# Improving a Nanobody Against an Excisionase-Family Protein, One Round at a Time

The target is a DNA binding domain-containing protein of the excisionase family, from Desulfuromonas thiophila. The binder is a nanobody, a single antibody domain that reaches its target mainly through three loops, CDR1, CDR2 and CDR3. All structures and all verdicts on binding below are computed; none is a laboratory measurement.

Target sequence: MTHDRTTTTDPRTTAASLPPATIEPYVTAGDVAAFLGLPENSIYKLALRRQLPSYKLGKSRRFRLSEVAAVMAAGRVEGGADA

Starting binder sequence: QVQLVESGGGLVQAGGSLRLSCAVSGRTSSILLTGWFRQAPGKEREFVAGILWSSRTTYVADSAKGRFTISRDNAKNSVYLQMDSLKPEDTALYYCAAMVLRGGYFSEPGSATSYWGQGTQVTVSS

This is the structural model for those sequences.
């Protein structure tokens, strides 16, 4: 892991990019991957496919644990548009 | 640091029940989420159930919904997986895992660490 500490948290945020309730700390893709026993790239792929909600904070992409757990419990979400 | 020790696995006939326990020790005040995963031979590890530490909201995988229940003992730092109506396809090595907050609230990305137990074998005979 590189030590790119561009920790600037100046995203172009709108109200739509923030969750309605923040009851727990947001975590990184690496944190999620370690917990799930998956490669980190798998977490980014889920986010890109919009199968796992994510939130941008500067250059960092964050995840809520409640949403991670819900997605995992539901198994593979069909994406709705497959039909 | 956090340590996780699973117990309660064993051999059971289909339709039977088992209760797995995960004893969590060490720096437990920073736990965010605990859960159970399983891995059968030749298959990828899969999520079974999870519980958010503070809110106690639970999540159970669709394959186990209605059959498995995750709970937490407030007096102990223990997490339980009650498994009912067991099927041969539930046969697997079951792992307890915890995500733990590292350092202060304003820590940089990667501020959490996950810990895993060594697993407990569940075998369901038909």

Numbering runs straight along each chain. In the starting model, the nanobody sits across two helices of the target and a nearby loop. The target's Phe35, on the first helix, is a hub: the binder's Leu33 (CDR1), Phe37 (framework), Ala97, Met99 and Ser114 (CDR3) and Trp116 (framework) all pack against it. The target's Leu65, on the second helix, receives the binder's Leu32, Leu52 and Met99. Further along that helix, Tyr59 of CDR2 lies on the target's Ser66, Ala69 and Ala70, while the framework's Phe47 covers Met72 and Ala73. Two hydrogen bonds add to this: the Ser114 side chain bonds to the backbone of the target's Phe35, and the binder's Asp62 pairs backbone to backbone with the target's Ala73.

Each round makes one or more replacements in the template, meaning the best design so far. A variant becomes the new template only if it is predicted to bind better.

Round 1. The replacements are Met99→Ile, Gly110→Ile and Ala112→Arg, all in CDR3. In the template, Met99 packs on the target's Val27, Asp31, Phe35 and Leu65, Gly110 just grazes Thr28 and Asp31, and Ala112 rests on Asp31. Here's what the trio does to this binder: it is predicted to lower affinity, so the template stands. The model settles on no reliable arrangement, so the new contacts cannot be read. Two of the newcomers are much larger than the residues they replace, and crowding may contribute, but the three effects cannot be separated.

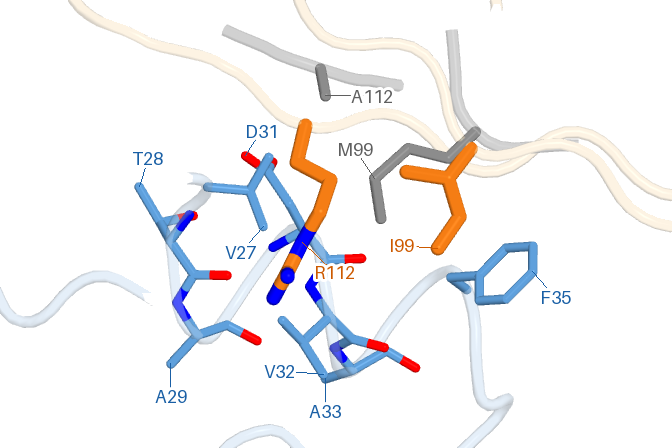
Met99→Ile and Ala112→Arg laid onto the earlier design's pose, with the old side chains gray, the new ones orange and target residues including Val27, Asp31 and Phe35 blue. Here and below, any dashes link polar atoms that lie close in one sampled model; the text follows the consensus of the predictions, so the two can differ.

Round 2. The replacements are Thr34→Val in CDR1 and Tyr105→Gln in CDR3. Neither original residue has a steady contact with the target. Shown here is this binder carrying both, which is predicted to outperform the template; Val34 and Gln105 are carried forward. The new residues do not touch the target either, and the binder's Trp116 even loses its packing on the target's Phe35. The contacts therefore leave the gain unexplained, and it belongs to the pair rather than to either member.

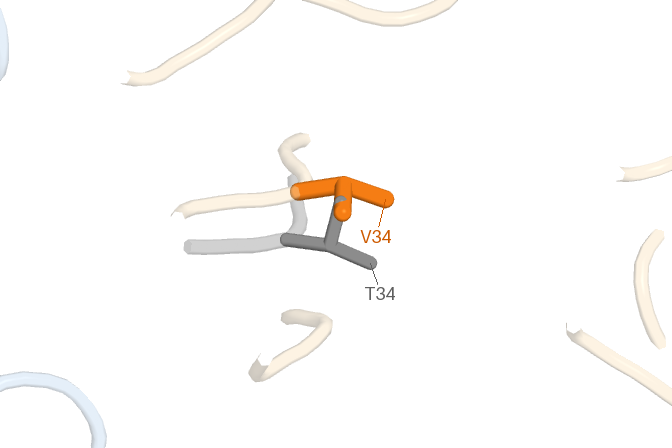
Thr34→Val, with no target residue close enough to be drawn.

Round 3. The single replacement is Leu33→Ile in CDR1. Leu33 packs on the target's Phe35 and Leu65. Following Leu33→Ile, this binder is predicted to bind the target more strongly, and Ile33 joins the template. Ile33 packs on the same two residues, while Tyr59 loses a side-chain hydrogen bond to the backbone of the target's Ser66. Isoleucine is as greasy as leucine but branches closer to the backbone, so a better fit of shape is possible, though the contact list does not show one.

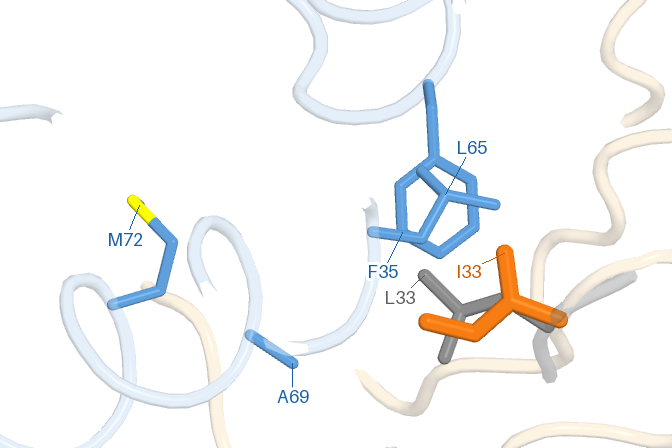
Leu33→Ile beside the target's Phe35, Leu65, Ala69 and Met72.

Round 4. The replacements are Leu32→Phe in CDR1 and Ser111→Ala in CDR3. Leu32 packs on the target's Pro25 and Leu65; Ser111 has no steady contact. Here's what the pair does to this binder: it is predicted to lower affinity by a wide margin, and the template is kept. No trustworthy placement emerges, so there are no new contacts to compare. Phenylalanine is larger than leucine and may not fit the same space, but Ser111→Ala changes alongside it and the blame cannot be assigned.

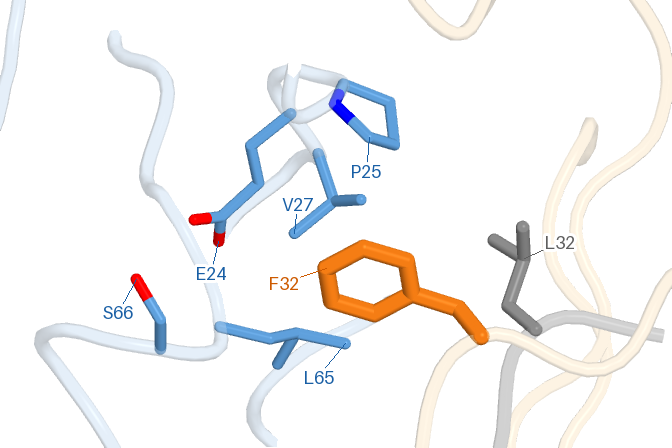
Leu32→Phe near the target's Glu24, Pro25, Val27, Leu65 and Ser66.

Round 5. Two CDR1 neighbors change: Leu32→Tyr and Ile33→Asp. Leu32 packs on the target's Pro25 and Leu65, and Ile33 on Phe35 and Leu65. Shown here is this binder carrying both, which is predicted to fall far short of the template, so neither is kept. Again the model offers no dependable pose. A likely contributor is the aspartate, which would set a negative charge against greasy side chains, although the bulkier, more polar tyrosine may share in the loss.

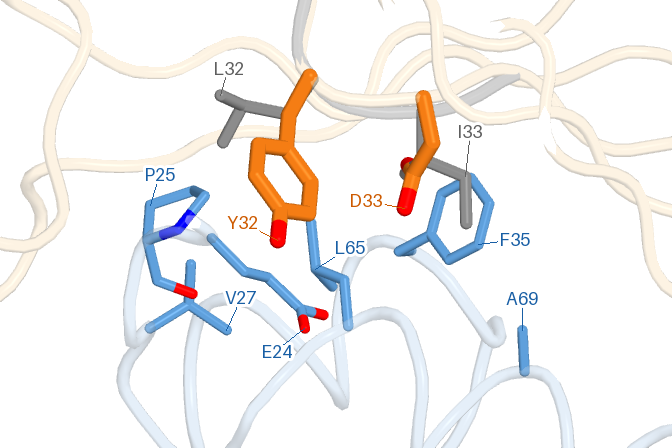
Leu32→Tyr and Ile33→Asp laid onto the earlier design's pose, near target residues including Pro25, Phe35 and Leu65.

Round 6. The replacements are Ser54→Glu in CDR2, with Ala98→Val and Phe106→Glu in CDR3. Ser54 comes only marginally near the target's Thr22, Ala98 skims Phe35, and Phe106 has no steady contact. Following these three, this binder is predicted to bind the target more strongly, and Glu54, Val98 and Glu106 all enter the template. Neither glutamate makes a steady contact, and Val98 still only skims Phe35. What does change is Tyr59, whose side chain again hydrogen-bonds to the backbone of the target's Ser66. That may help, but no single replacement can claim the gain.

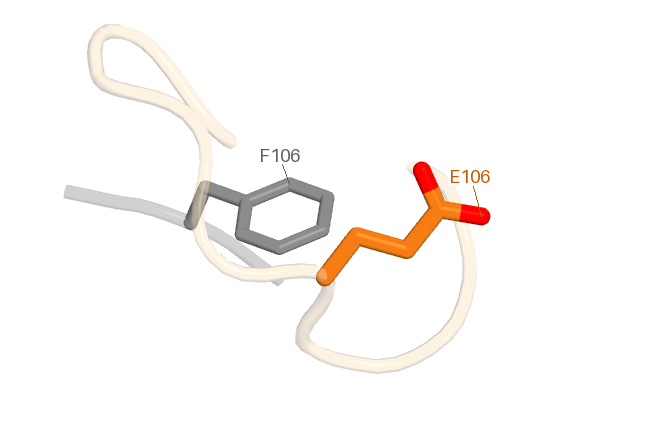
Phe106→Glu, with the old binder laid onto the new pose and no target residue close enough to be drawn.

Round 7. The single replacement is Leu32→Asn in CDR1. In the current template, Leu32 packs on the target's Leu65. Here's what Leu32→Asn does to this binder: it is predicted to lower affinity, and Leu32 stays. Asn32 makes only marginal contact with Leu65. Asparagine is close to leucine in size but polar, so it probably gains little from lying against a greasy partner.

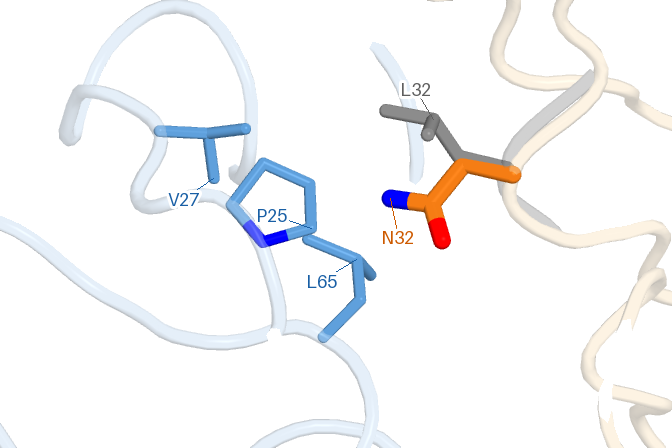
Leu32→Asn near the target's Pro25, Val27 and Leu65.

Round 8. The single replacement is Arg56→Glu in CDR2, which turns a positive charge into a negative one. Arg56 has no steady contact with the target. Shown here is this binder carrying Arg56→Glu, which is predicted to roughly match the template; with no gain, it is not carried forward. Glu56 finds no steady contact either, which fits a position where even a reversal of charge goes largely unnoticed.

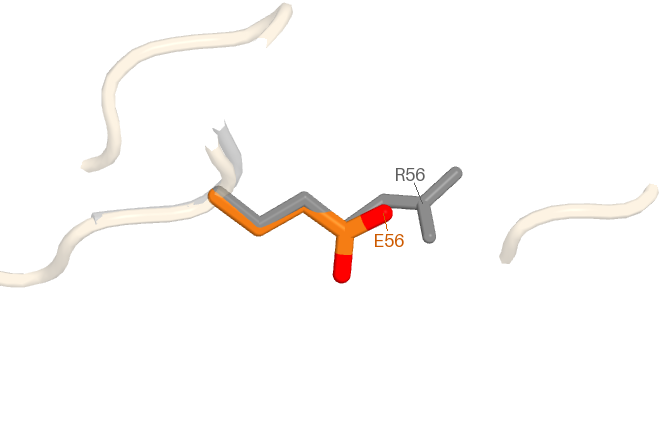
Arg56→Glu, with the old binder laid onto the new pose and no target residue close enough to be drawn.

Round 9. Three CDR3 replacements come together: Met99→Leu, Gly110→Pro and Ser114→Val. Met99 packs on the target's Asp31, Phe35 and Leu65, Gly110 grazes Thr28 and Asp31, and Ser114 packs on Ala34 and Phe35. Following this trio, this binder is predicted to bind the target much more weakly, and the template is unchanged. The binder shifts on the target. Leu99 keeps only Leu65, Pro110 has no steady contact, and Trp116 loses Phe35 and Leu36, while Val114 holds both of its partners. The thinner packing around Phe35 probably matters, whichever replacement causes it.

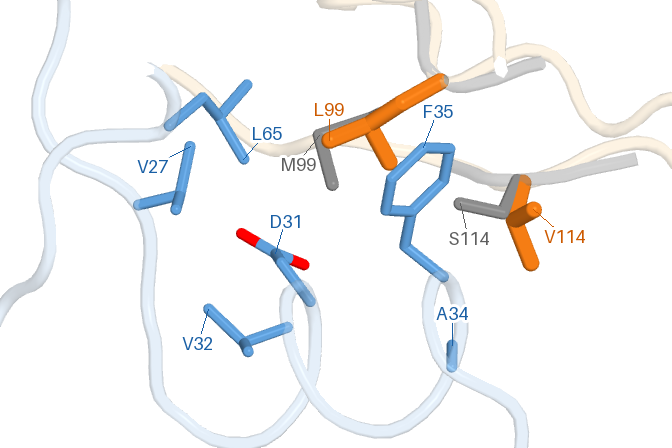
Met99→Leu and Ser114→Val near target residues including Asp31, Ala34, Phe35 and Leu65.

Round 10. The replacements are Ile33→Asn and Gly35→His in CDR1 and Ala112→Ser in CDR3. Ile33 packs on the target's Phe35 and Leu65, the binder's Gly35 lightly brushes Phe35, and Ala112 packs on Asp31. Here's what the trio does to this binder: it is predicted to lower affinity severely, so none is kept. The predicted placement is too uncertain to read. Asn33 would put a polar group against greasy partners, and His35 is far bulkier than glycine; either could hurt, and the round cannot say which does.

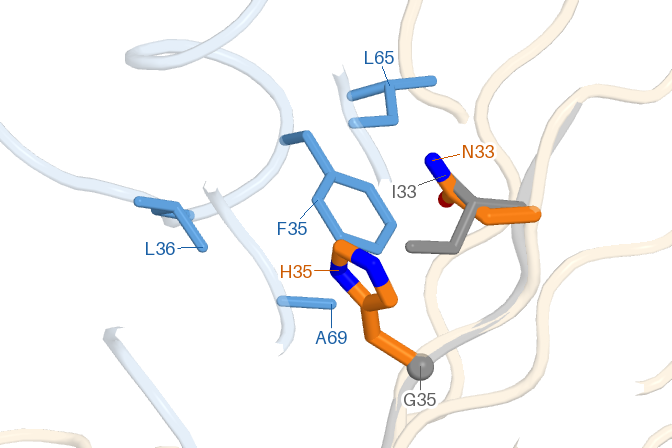
Ile33→Asn and Gly35→His laid onto the earlier design's pose, near the target's Phe35, Leu36, Leu65 and Ala69.

Round 11. CDR3 takes Met99→Ile, Ala112→Leu and Ser114→Thr. The originals pack on the target's Asp31, Phe35 and Leu65 (Met99), Asp31 (Ala112), and Ala34 and Phe35 (Ser114). Shown here is this binder carrying all three, which is predicted to do far worse than the template, and the template remains. No arrangement is predicted with confidence. Leu112 and Thr114 are both larger than their predecessors, so crowding is one possible reason among several.

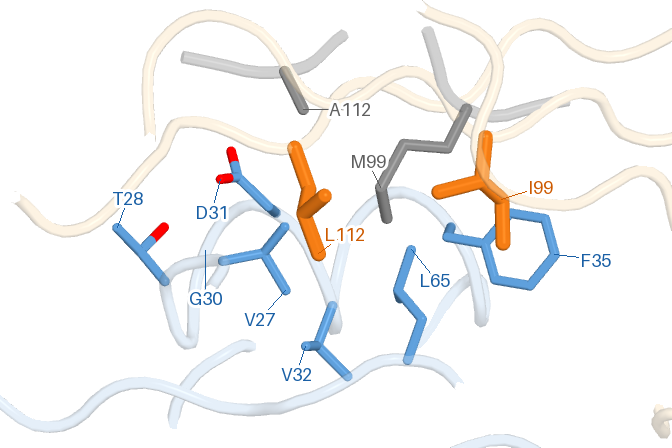
Met99→Ile and Ala112→Leu laid onto the earlier design's pose, near target residues including Val27, Asp31, Phe35 and Leu65.

Round 12. The single replacement is Met99→His in CDR3. Met99 packs on the target's Asp31, Phe35 and Leu65. Following Met99→His, this binder is predicted to bind the target far more weakly, and Met99 stays. His99 still packs on the same three residues, but the binder's Leu52 loses Leu65 and Ser114 loses Phe35. Histidine is more polar than methionine, which may make it a poorer companion for Phe35 and Leu65 even when it touches them.

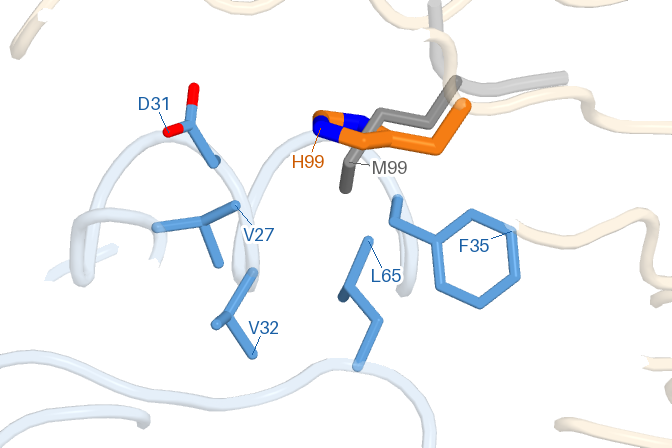
Met99→His near the target's Val27, Asp31, Val32, Phe35 and Leu65.

Round 13. The replacements are Leu52→Ile in CDR2, with Met99→Phe and Ala112→Leu in CDR3. Leu52 packs on the target's Leu65 and Ser66, Met99 on Asp31, Phe35 and Leu65, and Ala112 on Asp31. Here's what the trio does to this binder: it is predicted to lower affinity greatly, and the template holds. The model cannot place this variant reliably. All three newcomers are greasy, so lost greasiness is not the obvious cause; shape or size may be, but the contacts cannot confirm it.

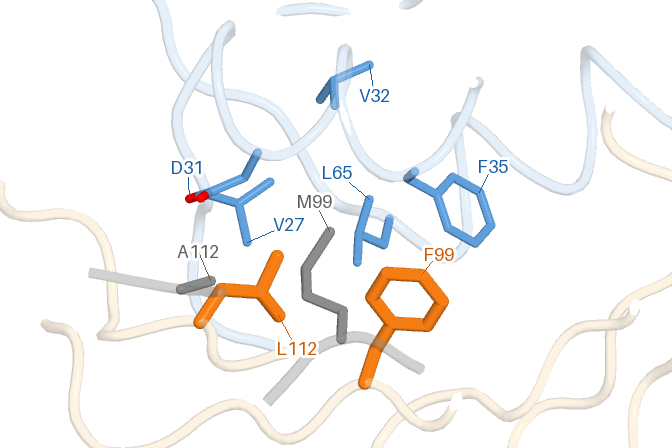
Met99→Phe and Ala112→Leu near the target's Val27, Asp31, Val32, Phe35 and Leu65.

Round 14. The replacements are Ala112→Gln and Ser114→Tyr, both in CDR3. Ala112 packs on the target's Asp31, and Ser114 on Ala34 and Phe35. Shown here is this binder carrying the pair, which is predicted to perform far below the template, so both originals stay. The pose is again unresolved. Both side chains are considerably larger than those they replace, and lack of room is a reasonable guess for one or both.

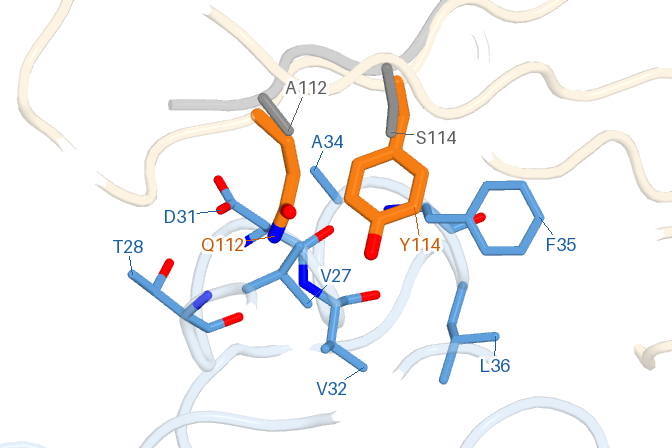
Ala112→Gln and Ser114→Tyr laid onto the earlier design's pose, near target residues including Asp31, Ala34 and Phe35.

Round 15. The single replacement is Tyr59→Ile in CDR2. Tyr59 packs on the target's Ser66, Ala69 and Ala70, and its side chain hydrogen-bonds to the backbone of Ser66. Following Tyr59→Ile, this binder is predicted to bind the target more weakly, and Tyr59 is retained. Ile59 packs on Ala69 alone. Isoleucine has no hydroxyl group and no broad ring, which plausibly accounts for both the missing hydrogen bond and the smaller footprint.

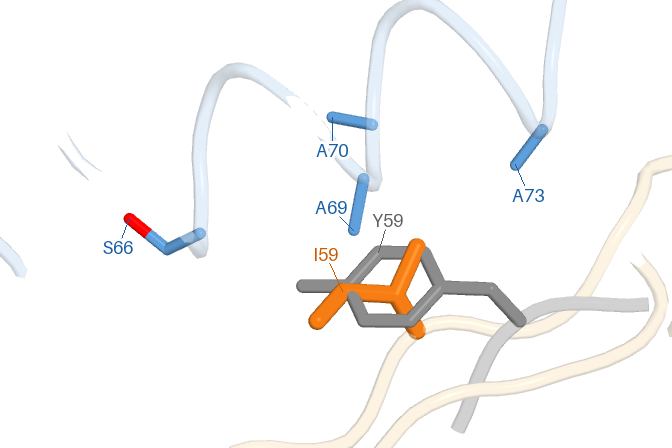
Tyr59→Ile near the target's Ser66, Ala69, Ala70 and Ala73.

Round 16. Three positions return to their starting residues: Ile33→Leu in CDR1, Glu54→Ser in CDR2 and Val98→Ala in CDR3. Ile33 packs on the target's Phe35 and Leu65, Glu54 has no steady contact, and Val98 skims Phe35. Here's what the trio does to this binder: it is predicted to lower affinity strongly, and the template keeps all three of its residues. Leu33 holds the same partners and Ala98 still skims Phe35, but Trp116 loses its side-chain hydrogen bond to the backbone of the target's Ala34 and its packing on Leu36. That loss may explain part of the drop; which replacement brings it about is unclear.

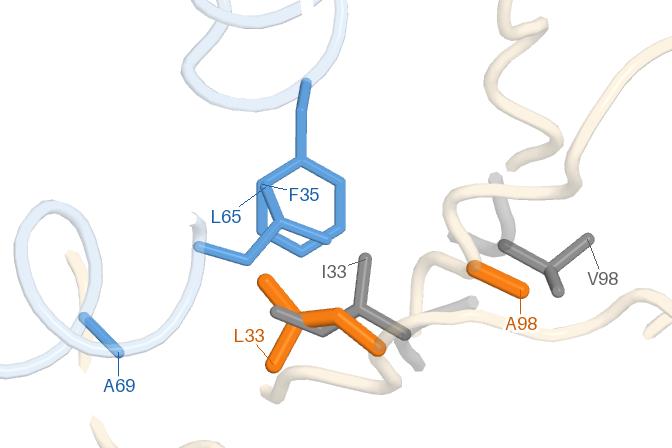
Ile33→Leu and Val98→Ala near the target's Phe35, Leu65 and Ala69.

The best design overall is the template set in round 6. It carries Leu33→Ile, Thr34→Val, Ser54→Glu, Ala98→Val, Tyr105→Gln and Phe106→Glu, and is predicted to bind far better than the starting binder, through an interface modelled with moderate confidence.

Final binder sequence: QVQLVESGGGLVQAGGSLRLSCAVSGRTSSILIVGWFRQAPGKEREFVAGILWESRTTYVADSAKGRFTISRDNAKNSVYLQMDSLKPEDTALYYCAVMVLRGGQESEPGSATSYWGQGTQVTVSS

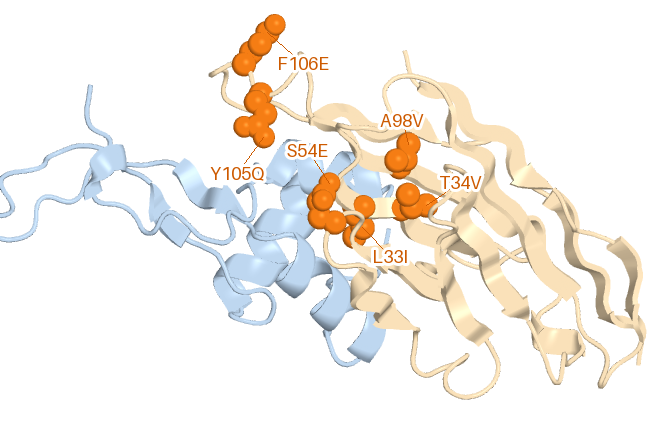
The whole final complex, with the target pale blue, the binder pale orange and the side chains that differ from the start shown as orange spheres.

What does this target want from a binder? The predictions favor a greasy, closely fitted surface around the target's Phe35 and Leu65. At position 33, isoleucine is preferred to leucine, and the variants with aspartate or asparagine there do badly, though always alongside other changes. Position 32 favors leucine: asparagine alone weakens the predicted binding, and phenylalanine and tyrosine fail in company. Position 99 favors methionine. Histidine alone is costly there, while isoleucine, leucine and phenylalanine appear only in losing combinations.

Tyrosine suits position 59, where it offers both a broad ring and a hydrogen bond to the backbone of the target's Ser66. Small residues look safest at 112 and 114, alanine and serine respectively, but every test there came with other changes. The same caution covers leucine at 52. Placing arginine at 112, near the target's Asp31, brought no predicted benefit in the one combination that included it, so an opposite charge nearby is no guarantee. The binder's Phe37, Phe47, Asp62, Ala97 and Trp116 also contribute contacts but were never replaced, so their importance is presumed rather than tested.

Away from the contacts there is more freedom. Position 56 tolerates a reversed charge, and the changes at 34, 54, 105 and 106 belong to predicted gains that the contacts do not fully explain. The predictions favor keeping the greasy core intact, avoiding polar or charged side chains within it, being wary of added bulk in CDR3, and testing replacements singly when the aim is to learn which one matters.